# Nanobody substitutions against a bacterial nuclear transport factor 2 family protein

The target is a bacterial nuclear transport factor 2 family protein: MTEDEARSFAADWIEAWNSHDLDRIMTHYAEDLVLVSPIAAQLLNDPAGIVRGKDSLREYFQKGLNAFPQLRFDLIEVMRGLSSIVLYYKNQKGTKSGEFMELNPQRKITRVVANYSA

The starting nanobody, numbered sequentially along its chain, is: DVQLQASGGGSVQAGGSLRLSCVASQNILTFHYMGWYRQVPGSQRERVALILKLGIDYAGSVEGRFTISRDNAKNSIYLQMNNLKPEDSAVYYCRAKGRNSYWGQGTQVTVSS

Co-folded model of the target and the binder:
């Protein structure tokens, strides 16, 4: 993944979230994705915080958008790996997130590990 | 106000093909995305295929059988539906999403065994 491709992916992901358009958000994810997040643990009452598959992810993201109607992300940095990226961004409350994303050849997210500042 | 005109529905036997068309009344480059949704009575509209600036997204149930495309000069999108199954029977709706969401009138697709 080139630097320009990574920047375009990150910008579009941020724009999709800031629009609160769940259909647009979901276009970034593979059918078989796996997400792990402390926010998922809280919102789903499941201490493992694991979400598997695009249908379950859609339900989880809908709960997140409902719980945080003022949700807004500002990108700080995008970091590239071989087949992965890390999005470093902050939310409307100033909480910083480091979000690891593994991508398939079609540039759909297959794996997410979400990390948040204290 | 944006108008969307959908056409191309009809009846076919399983294994057959249909091509849906949707013409917008304004320049489609102004939308964030366009696409097709379908609805069976008593259910919510479900996403079938979206075409965005940076890619295409298909529902898993239609991937490999349906192809969405865009002709910017004609302000149109299309859905080529191949290898149709009875489960594909629904009313198909065209959508254009920018700041607002716009929907066309539905076009019925009926696939018989």
């Amino acid at each position: 993944m080139t630097e320009d491709e990574a920047r375009s992916f990150a910008a579009d992901w941020i724009e999709a979230w800031n629009s609160h358009d769940l259909d647009r958000i979901m276009t970034h994810y593979a059918e078989d994705l796996v997400l792990v997040s402390p926010i998922a643990a809280q919102l789903l009452n499941d201490p493992a915080g694991i979400v598997r598959g695009k249908d379950s992810l859609r339900e989880y993201f809908q709960k997140g958008l409902n719980a945080f109607p003022q949700l807004r992300f500002d990108l700080i940095e995008v970091m590239r790996g071989l087949s992965s990226i890390v999005l470093y961004y902050k939310n409307q409350k100033g909480t910083k997130s480091g979000e690891f994303m593994e991508l398939n050849p079609q540039r759909k997210i297959t794996r997410v590990v979400a990390n948040y500042s204290a | 106000d944006v108008q969307l005109q959908a056409s191309g529905g009809g009846s076919v036997q399983a294994g057959g093909s249909l091509r849906l068309s949707c013409v917008a009344s304004q320049n489609i480059l102004t939308f964030h995305y366009m696409g097709w949704y379908r609805q069976v009575p008593g259910s919510q509209r479900e996403r079938v295929a979206l075409i965005l600036k940076l890619g295409i997204d298909y529902a898993g149930s239609v991937e490999g059988r349906f192809t969405i495309s865009r002709d910017n000069a004609k302000n149109s999108i299309y859905l080529q539906m191949n290898n149709l199954k009875p489960e594909d029977s629904a009313v198909y709706y065209c959508r254009a999403k920018g700041r607002n969401s716009y929907w066309g009138q539905g076009t019925q697709v009926t696939v018989s065994s």

All structures and binding changes here are computational predictions, unconfirmed by measurement.

## Histidine 32 to tryptophan

Problem: The binder's His32, in CDR1, only grazes target Arg24. What does tryptophan do here?

Solution: It is predicted to bind more tightly, and this becomes the working design. Trp32 packs against target Ser19 and Arg24, probably because its larger ring reaches surface that histidine cannot. Binder Lys97 also gains a salt bridge to target Asp21.

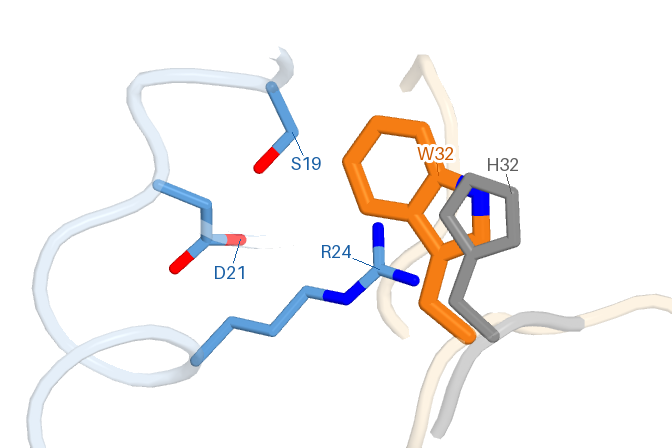
Histidine 32 (old, gray) to tryptophan (new, orange), with target Ser19, Asp21 and Arg24 in blue. The close-ups each come from a single predicted structure, whose polar contacts are dashed; only those that persist from model to model count as bonds in the text.

## Arginine 95 to isoleucine

Problem: In CDR3, binder Arg95 forms a salt bridge with target Asp23. Can isoleucine take its place?

Solution: The design ranks far worse, with no reliable binding pose, and Arg95 stays. Isoleucine cannot pair with a carboxylate, though it might also disturb the loop.

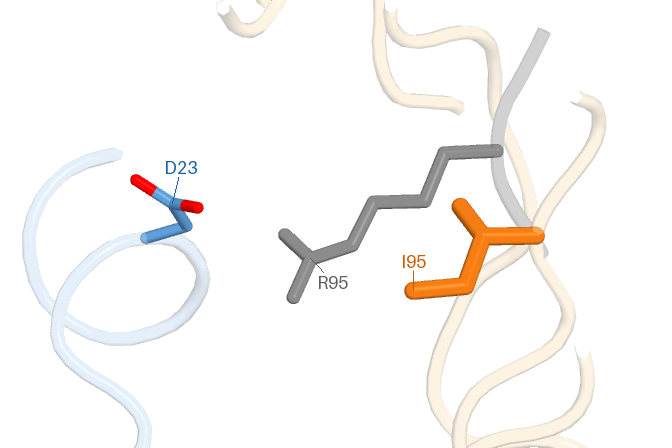
Arginine 95 to isoleucine, with target Asp23.

## Glycine 55 to leucine, isoleucine 56 to threonine

Problem: In the binder's CDR2, Gly55 has no lasting target contact, while Ile56 hydrogen-bonds through its backbone to target Lys108. What follows from leucine at 55 and threonine at 56?

Solution: The pair is expected to enhance affinity, and both are carried forward. Leu55 rests on target His28, Arg107 and Lys108, Thr56 keeps the backbone bond, and binder Leu54 gains contact with target Ser8. Binder Arg47 no longer sits near the like-charged target Lys54, while Arg95 loses its salt bridge, so that bridge appears dispensable. Added packing is a plausible cause, but neither substitution can be credited alone.

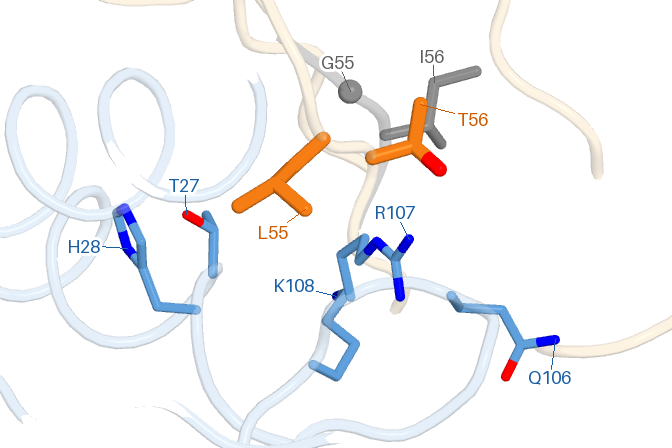
Glycine 55 to leucine and isoleucine 56 to threonine, with target His28, Arg107 and Lys108.

## Leucine 52 to glycine

Problem: Binder Leu52, in CDR2, lies against target Thr27. What happens without its side chain?

Solution: The modelled interaction gets stronger, and Gly52 joins the working design. Glycine makes no persistent contact itself, but binder Trp32 now touches target Asp21, and binder Lys53 forms a salt bridge with target Glu15, despite nearing the positive Arg24. Extra room or backbone freedom may let these neighbors settle.

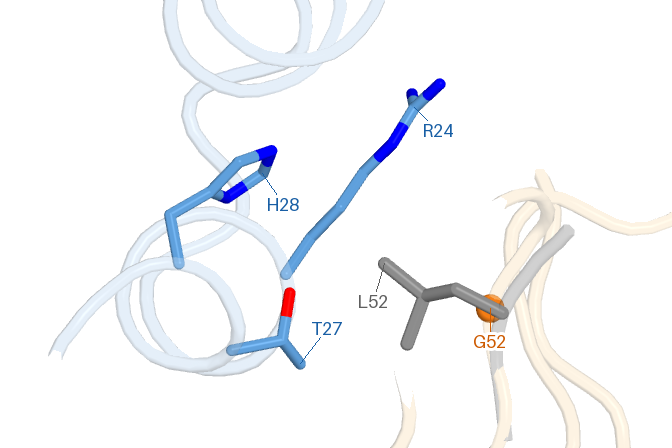
Leucine 52 to glycine, with target Arg24, Thr27 and His28.

## Aspartate 57 to glutamate

Problem: The binder's Asp57, in CDR2, packs on target Thr27 and forms salt bridges with target Lys54 and Lys108. How does the longer glutamate compare?

Solution: It is predicted to bind much more weakly, so Asp57 remains. Glu57 keeps the Thr27 and Lys54 contacts and hydrogen-bonds to the Thr27 backbone, but misses Lys108. Binder Leu50 also comes away from target Asp23 and Thr27. The charge is unchanged, so reach seems to matter.

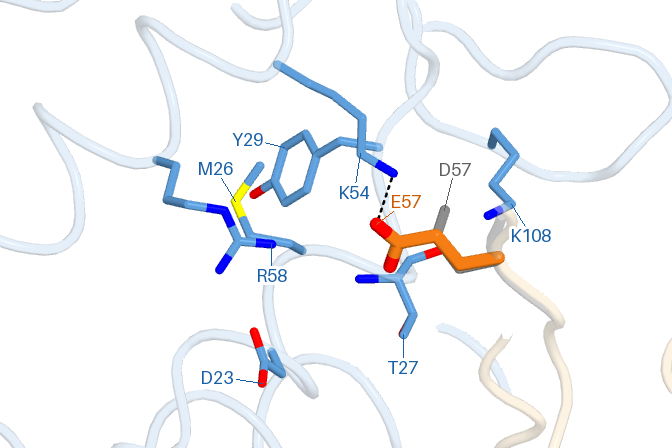
Aspartate 57 to glutamate, with target Thr27, Lys54 and Lys108.

## Leucine 55 to isoleucine

Problem: In the working design, Leu55 contacts target His28 and Arg107. What of its isomer, isoleucine?

Solution: This design ranks far worse and is set aside. Ile55 touches target Thr27, His28 and Lys108 but not Arg107, and binder Arg47 loses a salt bridge it had formed with target Asp23. Branching next to the backbone may shift the loop.

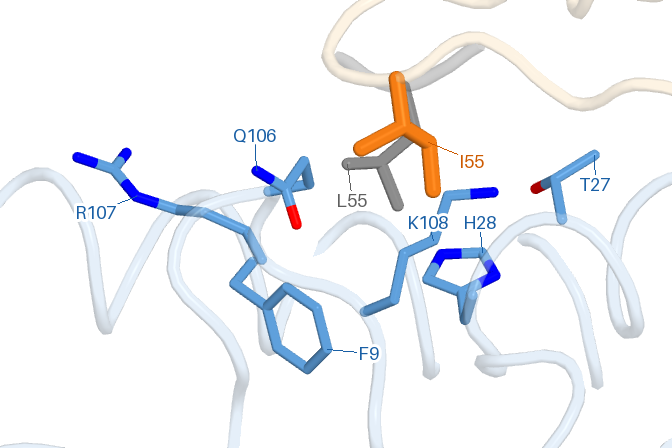
Leucine 55 to isoleucine, with target Thr27, His28, Arg107 and Lys108.

## Tryptophan 32 to histidine, leucine 55 to arginine

Problem: Binder Trp32 covers target Ser19, Asp21 and Arg24, and Leu55 meets target His28 and Arg107. How do histidine at 32 and arginine at 55 fare together?

Solution: They are expected to reduce affinity, and neither is kept. His32 touches only Arg24. Arg55 forms a salt bridge with target Asp12, hydrogen-bonds to His28 and packs on Thr27, His28 and Lys108. However, binder Arg47 and Lys53 lose their salt bridges. The losses seem to outweigh the gains, though this design cannot divide the cost between the substitutions.

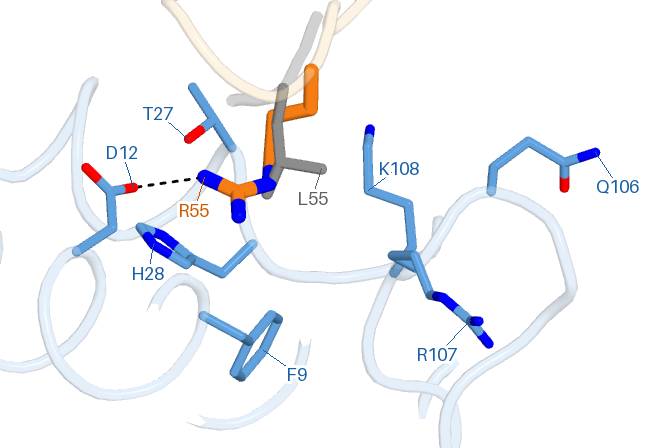
Leucine 55 to arginine, with target Asp12, Thr27, His28 and Lys108.

## Lysine 53 to glycine

Problem: Binder Lys53, in CDR2, pairs with target Glu15 but lies near the like-charged Arg24. What is the net effect of glycine?

Solution: The modelled interaction gets much weaker, so lysine stays. Gly53 makes no stable contact, and binder Trp32, Arg47 and Leu54 lose their contacts with target Asp21, Asp23 and Ser8, respectively. The salt bridge probably outweighs the repulsion, and a second consecutive glycine may loosen the loop.

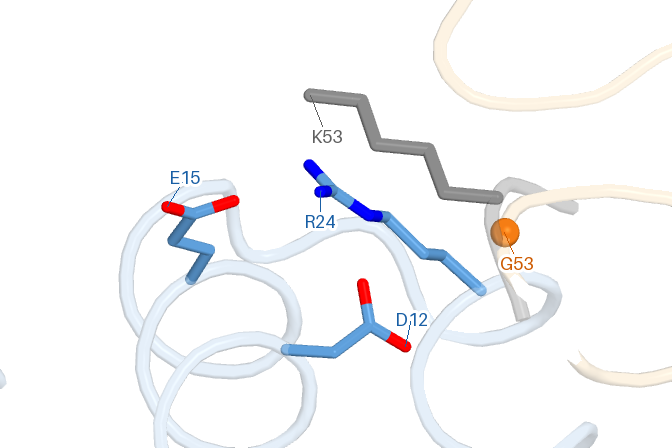
Lysine 53 to glycine, with target Glu15 and Arg24.

## Tyrosine 33 to arginine, leucine 50 to phenylalanine

Problem: Binder Tyr33, in CDR1, hydrogen-bonds to target Asp21 and packs on it and Arg24. Leu50, in CDR2, rests on target Asp23 and Thr27. What do arginine at 33 and phenylalanine at 50 bring?

Solution: The design ranks far worse, lacks a dependable pose and is dropped. Arg33 might be repelled by Arg24, or Phe50 might be too bulky. The two effects cannot be separated.

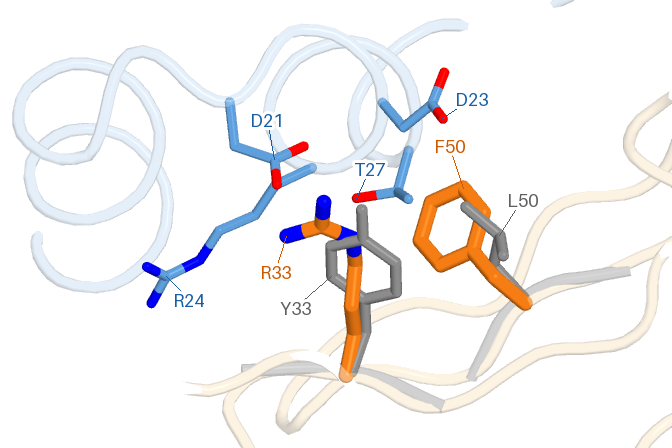
Tyrosine 33 to arginine and leucine 50 to phenylalanine, laid onto the working design's pose, with target Asp21, Asp23, Arg24 and Thr27.

## Leucine 54 to isoleucine, tyrosine 58 to tryptophan

Problem: In CDR2, binder Leu54 packs against target Ser8 and Asp12, while Tyr58 just brushes target Glu31. How do isoleucine at 54 and tryptophan at 58 compare?

Solution: Binding is predicted to be much weaker, and neither is adopted. No trustworthy pose emerges, so contacts cannot show whether the altered branching or the larger ring is responsible.

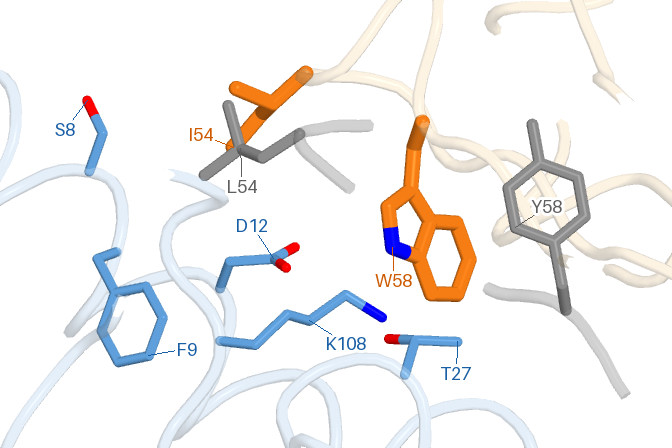
Leucine 54 to isoleucine and tyrosine 58 to tryptophan, laid onto the working design's pose, with target Ser8 and Asp12.

## Tyrosine 33 to lysine

Problem: Binder Tyr33 touches both the acidic Asp21 and the basic Arg24 of the target. Does lysine suit this spot?

Solution: Lysine is expected to reduce affinity sharply, and the pose is uncertain, so tyrosine stays. A neutral ring with a hydroxyl can probably serve both neighbors, whereas a positive side chain gives up the flat surface and faces Arg24.

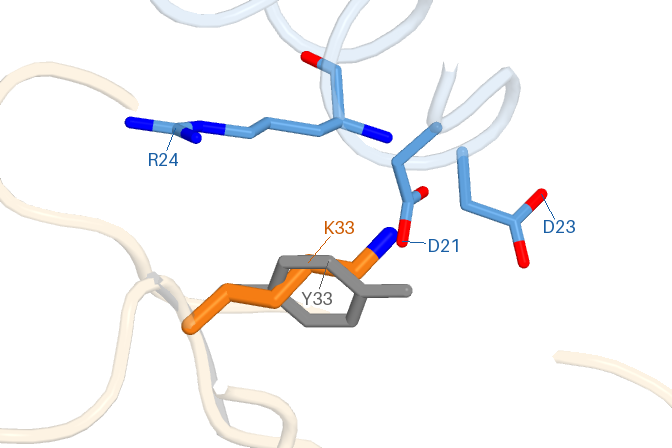
Tyrosine 33 to lysine, laid onto the working design's pose, with target Asp21 and Arg24.

## Threonine 56 to glutamate, aspartate 57 to glycine

Problem: Binder Thr56 bonds through its backbone to target Lys108, and Asp57 engages target Thr27, Lys54 and Lys108. Can the acid move one place, with glutamate at 56 and glycine at 57?

Solution: The result ranks far worse, with no well-defined pose, and is discarded. Glu56 presumably cannot stand in for Asp57 between the lysines, although either substitution could contribute.

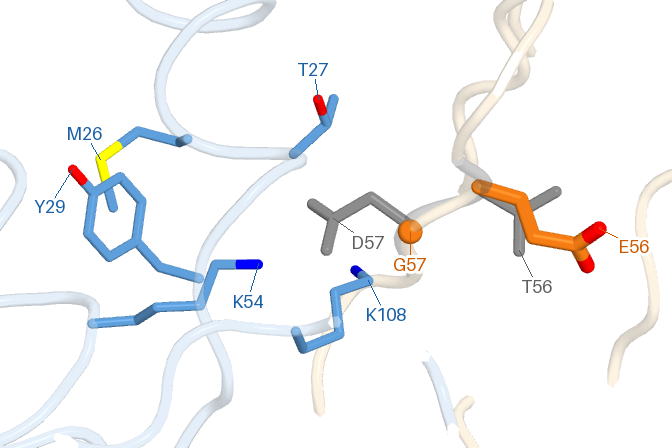
Threonine 56 to glutamate and aspartate 57 to glycine, laid onto the working design's pose, with target Thr27, Lys54 and Lys108.

## Leucine 50 to tyrosine, leucine 55 to isoleucine

Problem: Binder Leu50 contacts target Asp23 and Thr27, and Leu55 contacts target His28 and Arg107. What comes of tyrosine at 50 with isoleucine at 55?

Solution: The modelled interaction becomes far weaker, without a convincing pose, and both leucines remain. Ile55 alone already ranks far worse, so this says little about Tyr50 beyond its failure to compensate.

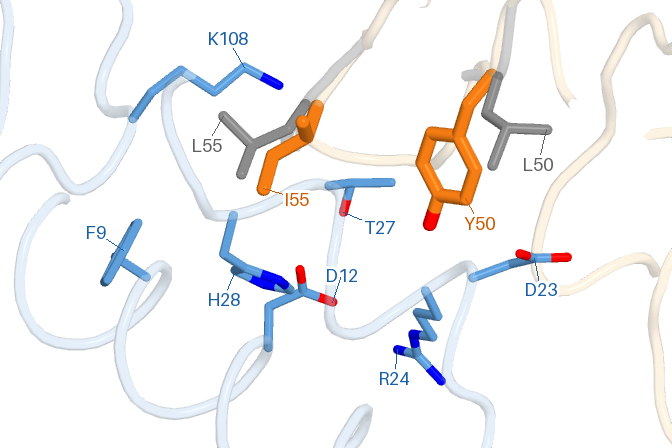
Leucine 50 to tyrosine and leucine 55 to isoleucine, with target Asp23, Thr27 and His28.

## Tryptophan 32 to histidine

Problem: Binder Trp32 spans target Ser19, Asp21 and Arg24. With CDR2 now altered, how does histidine do on its own?

Solution: It is predicted to bind more weakly, and tryptophan is retained. His32 packs on and hydrogen-bonds to Arg24 only, while binder Arg47 and Lys97 lose their salt bridges to target Asp23 and Asp21. Broad coverage seems worth more than the hydrogen bond. This substitution could also explain the decline seen alongside Arg55.

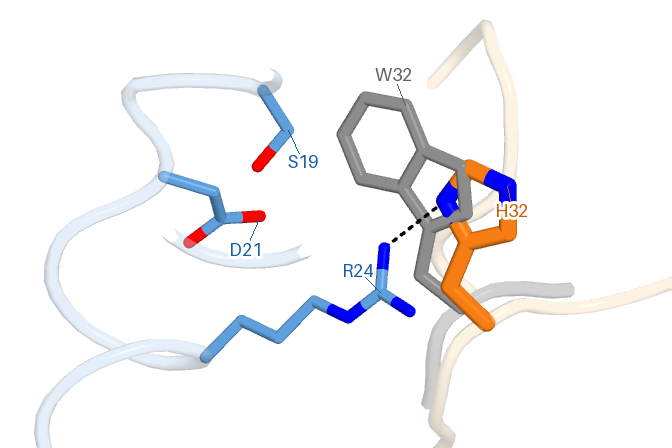
Tryptophan 32 to histidine, with target Ser19, Asp21 and Arg24.

## Leucine 54 to glutamine

Problem: Binder Leu54 lies on two polar residues of a target helix, Ser8 and Asp12. What does polar glutamine do there?

Solution: It ranks far worse, leaving the working design unchanged. Gln54 packs on and hydrogen-bonds to Ser8 but loses Asp12. Binder Leu55 gains target Lys108, while Trp32 loses target Asp21 and Arg47 its salt bridge. Leucine's shape apparently matters more than matching polarity.

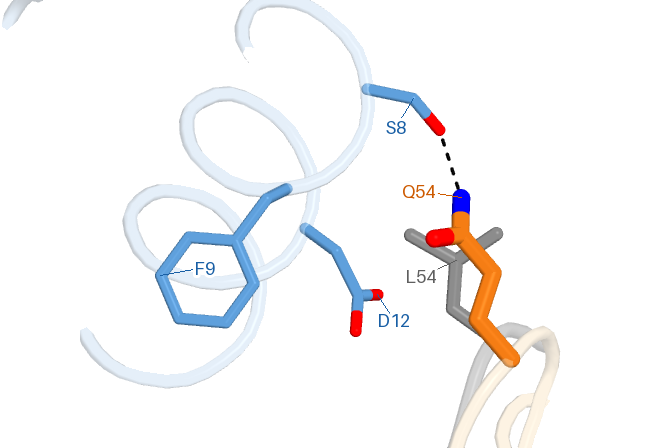
Leucine 54 to glutamine, with target Ser8 and Asp12.

## Leucine 55 to aspartate

Problem: Binder Leu55 sits against target His28 and the positive Arg107. How does an aspartate fare?

Solution: A large drop in affinity is expected, no credible pose appears, and Leu55 stays. Aspartate is probably too short and polar to reproduce the packing, even with positive charges nearby.

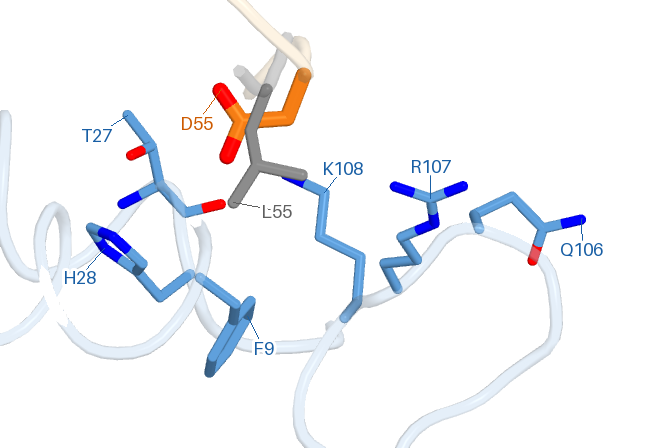
Leucine 55 to aspartate, with target His28, Arg107 and Lys108.

## Aspartate 57 to phenylalanine

Problem: Binder Asp57 touches target Thr27 and links target Lys54 and Lys108. What happens with phenylalanine?

Solution: The design is predicted to bind far more weakly, its pose is unresolved, and it is not kept. The ring cannot form salt bridges and may crowd the site. As with glutamate, the result suggests a need for a short acid.

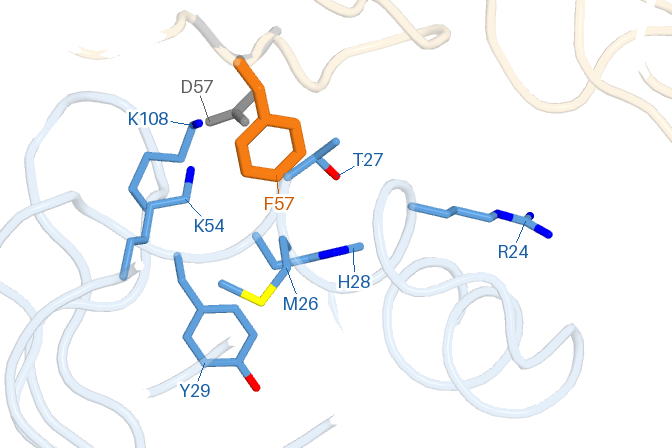
Aspartate 57 to phenylalanine, laid onto the working design's pose, with target Thr27, Lys54 and Lys108.

## What this target wants from a binder

The best design combines histidine 32 to tryptophan, leucine 52 to glycine, glycine 55 to leucine and isoleucine 56 to threonine. It ranks far better than the start, and its interface is predicted with confidence.

Its sequence is: DVQLQASGGGSVQAGGSLRLSCVASQNILTFWYMGWYRQVPGSQRERVALIGKLLTDYAGSVEGRFTISRDNAKNSIYLQMNNLKPEDSAVYYCRAKGRNSYWGQGTQVTVSS

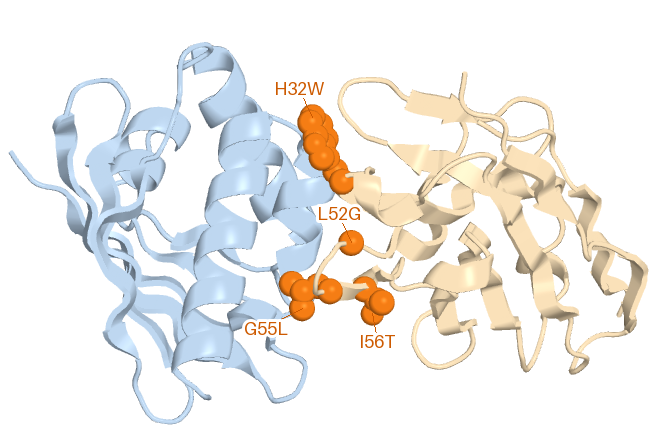
The final complex, with the target pale blue, the binder pale orange and side chains that differ from the start as orange spheres.

The predictions favor aromatic rings in CDR1: Trp32 across target Ser19, Asp21 and Arg24, and Tyr33 hydrogen-bonded to Asp21. In CDR2 they favor glycine over leucine at 52, Leu54 on target Ser8 and Asp12, and Leu55 on target His28 and Arg107. Binder Leu50 and Thr56 also contact the target, though neither is varied alone.

Charges are favored where they reach their partners: binder Lys53 with target Glu15, and the short Asp57 between target Lys54 and Lys108. Binder Arg47 and Lys97 add modelled salt bridges to target Asp23 and Asp21, and Arg95 is worth keeping even though its bridge disappears.

The predictions argue against a smaller ring at 32, lysine at 33, glycine at 53, glutamine at 54, isoleucine or aspartate at 55, and anything longer or bulkier at 57. Here even a conservative substitution can be costly, and a new hydrogen bond does not appear to repay lost packing or salt bridges.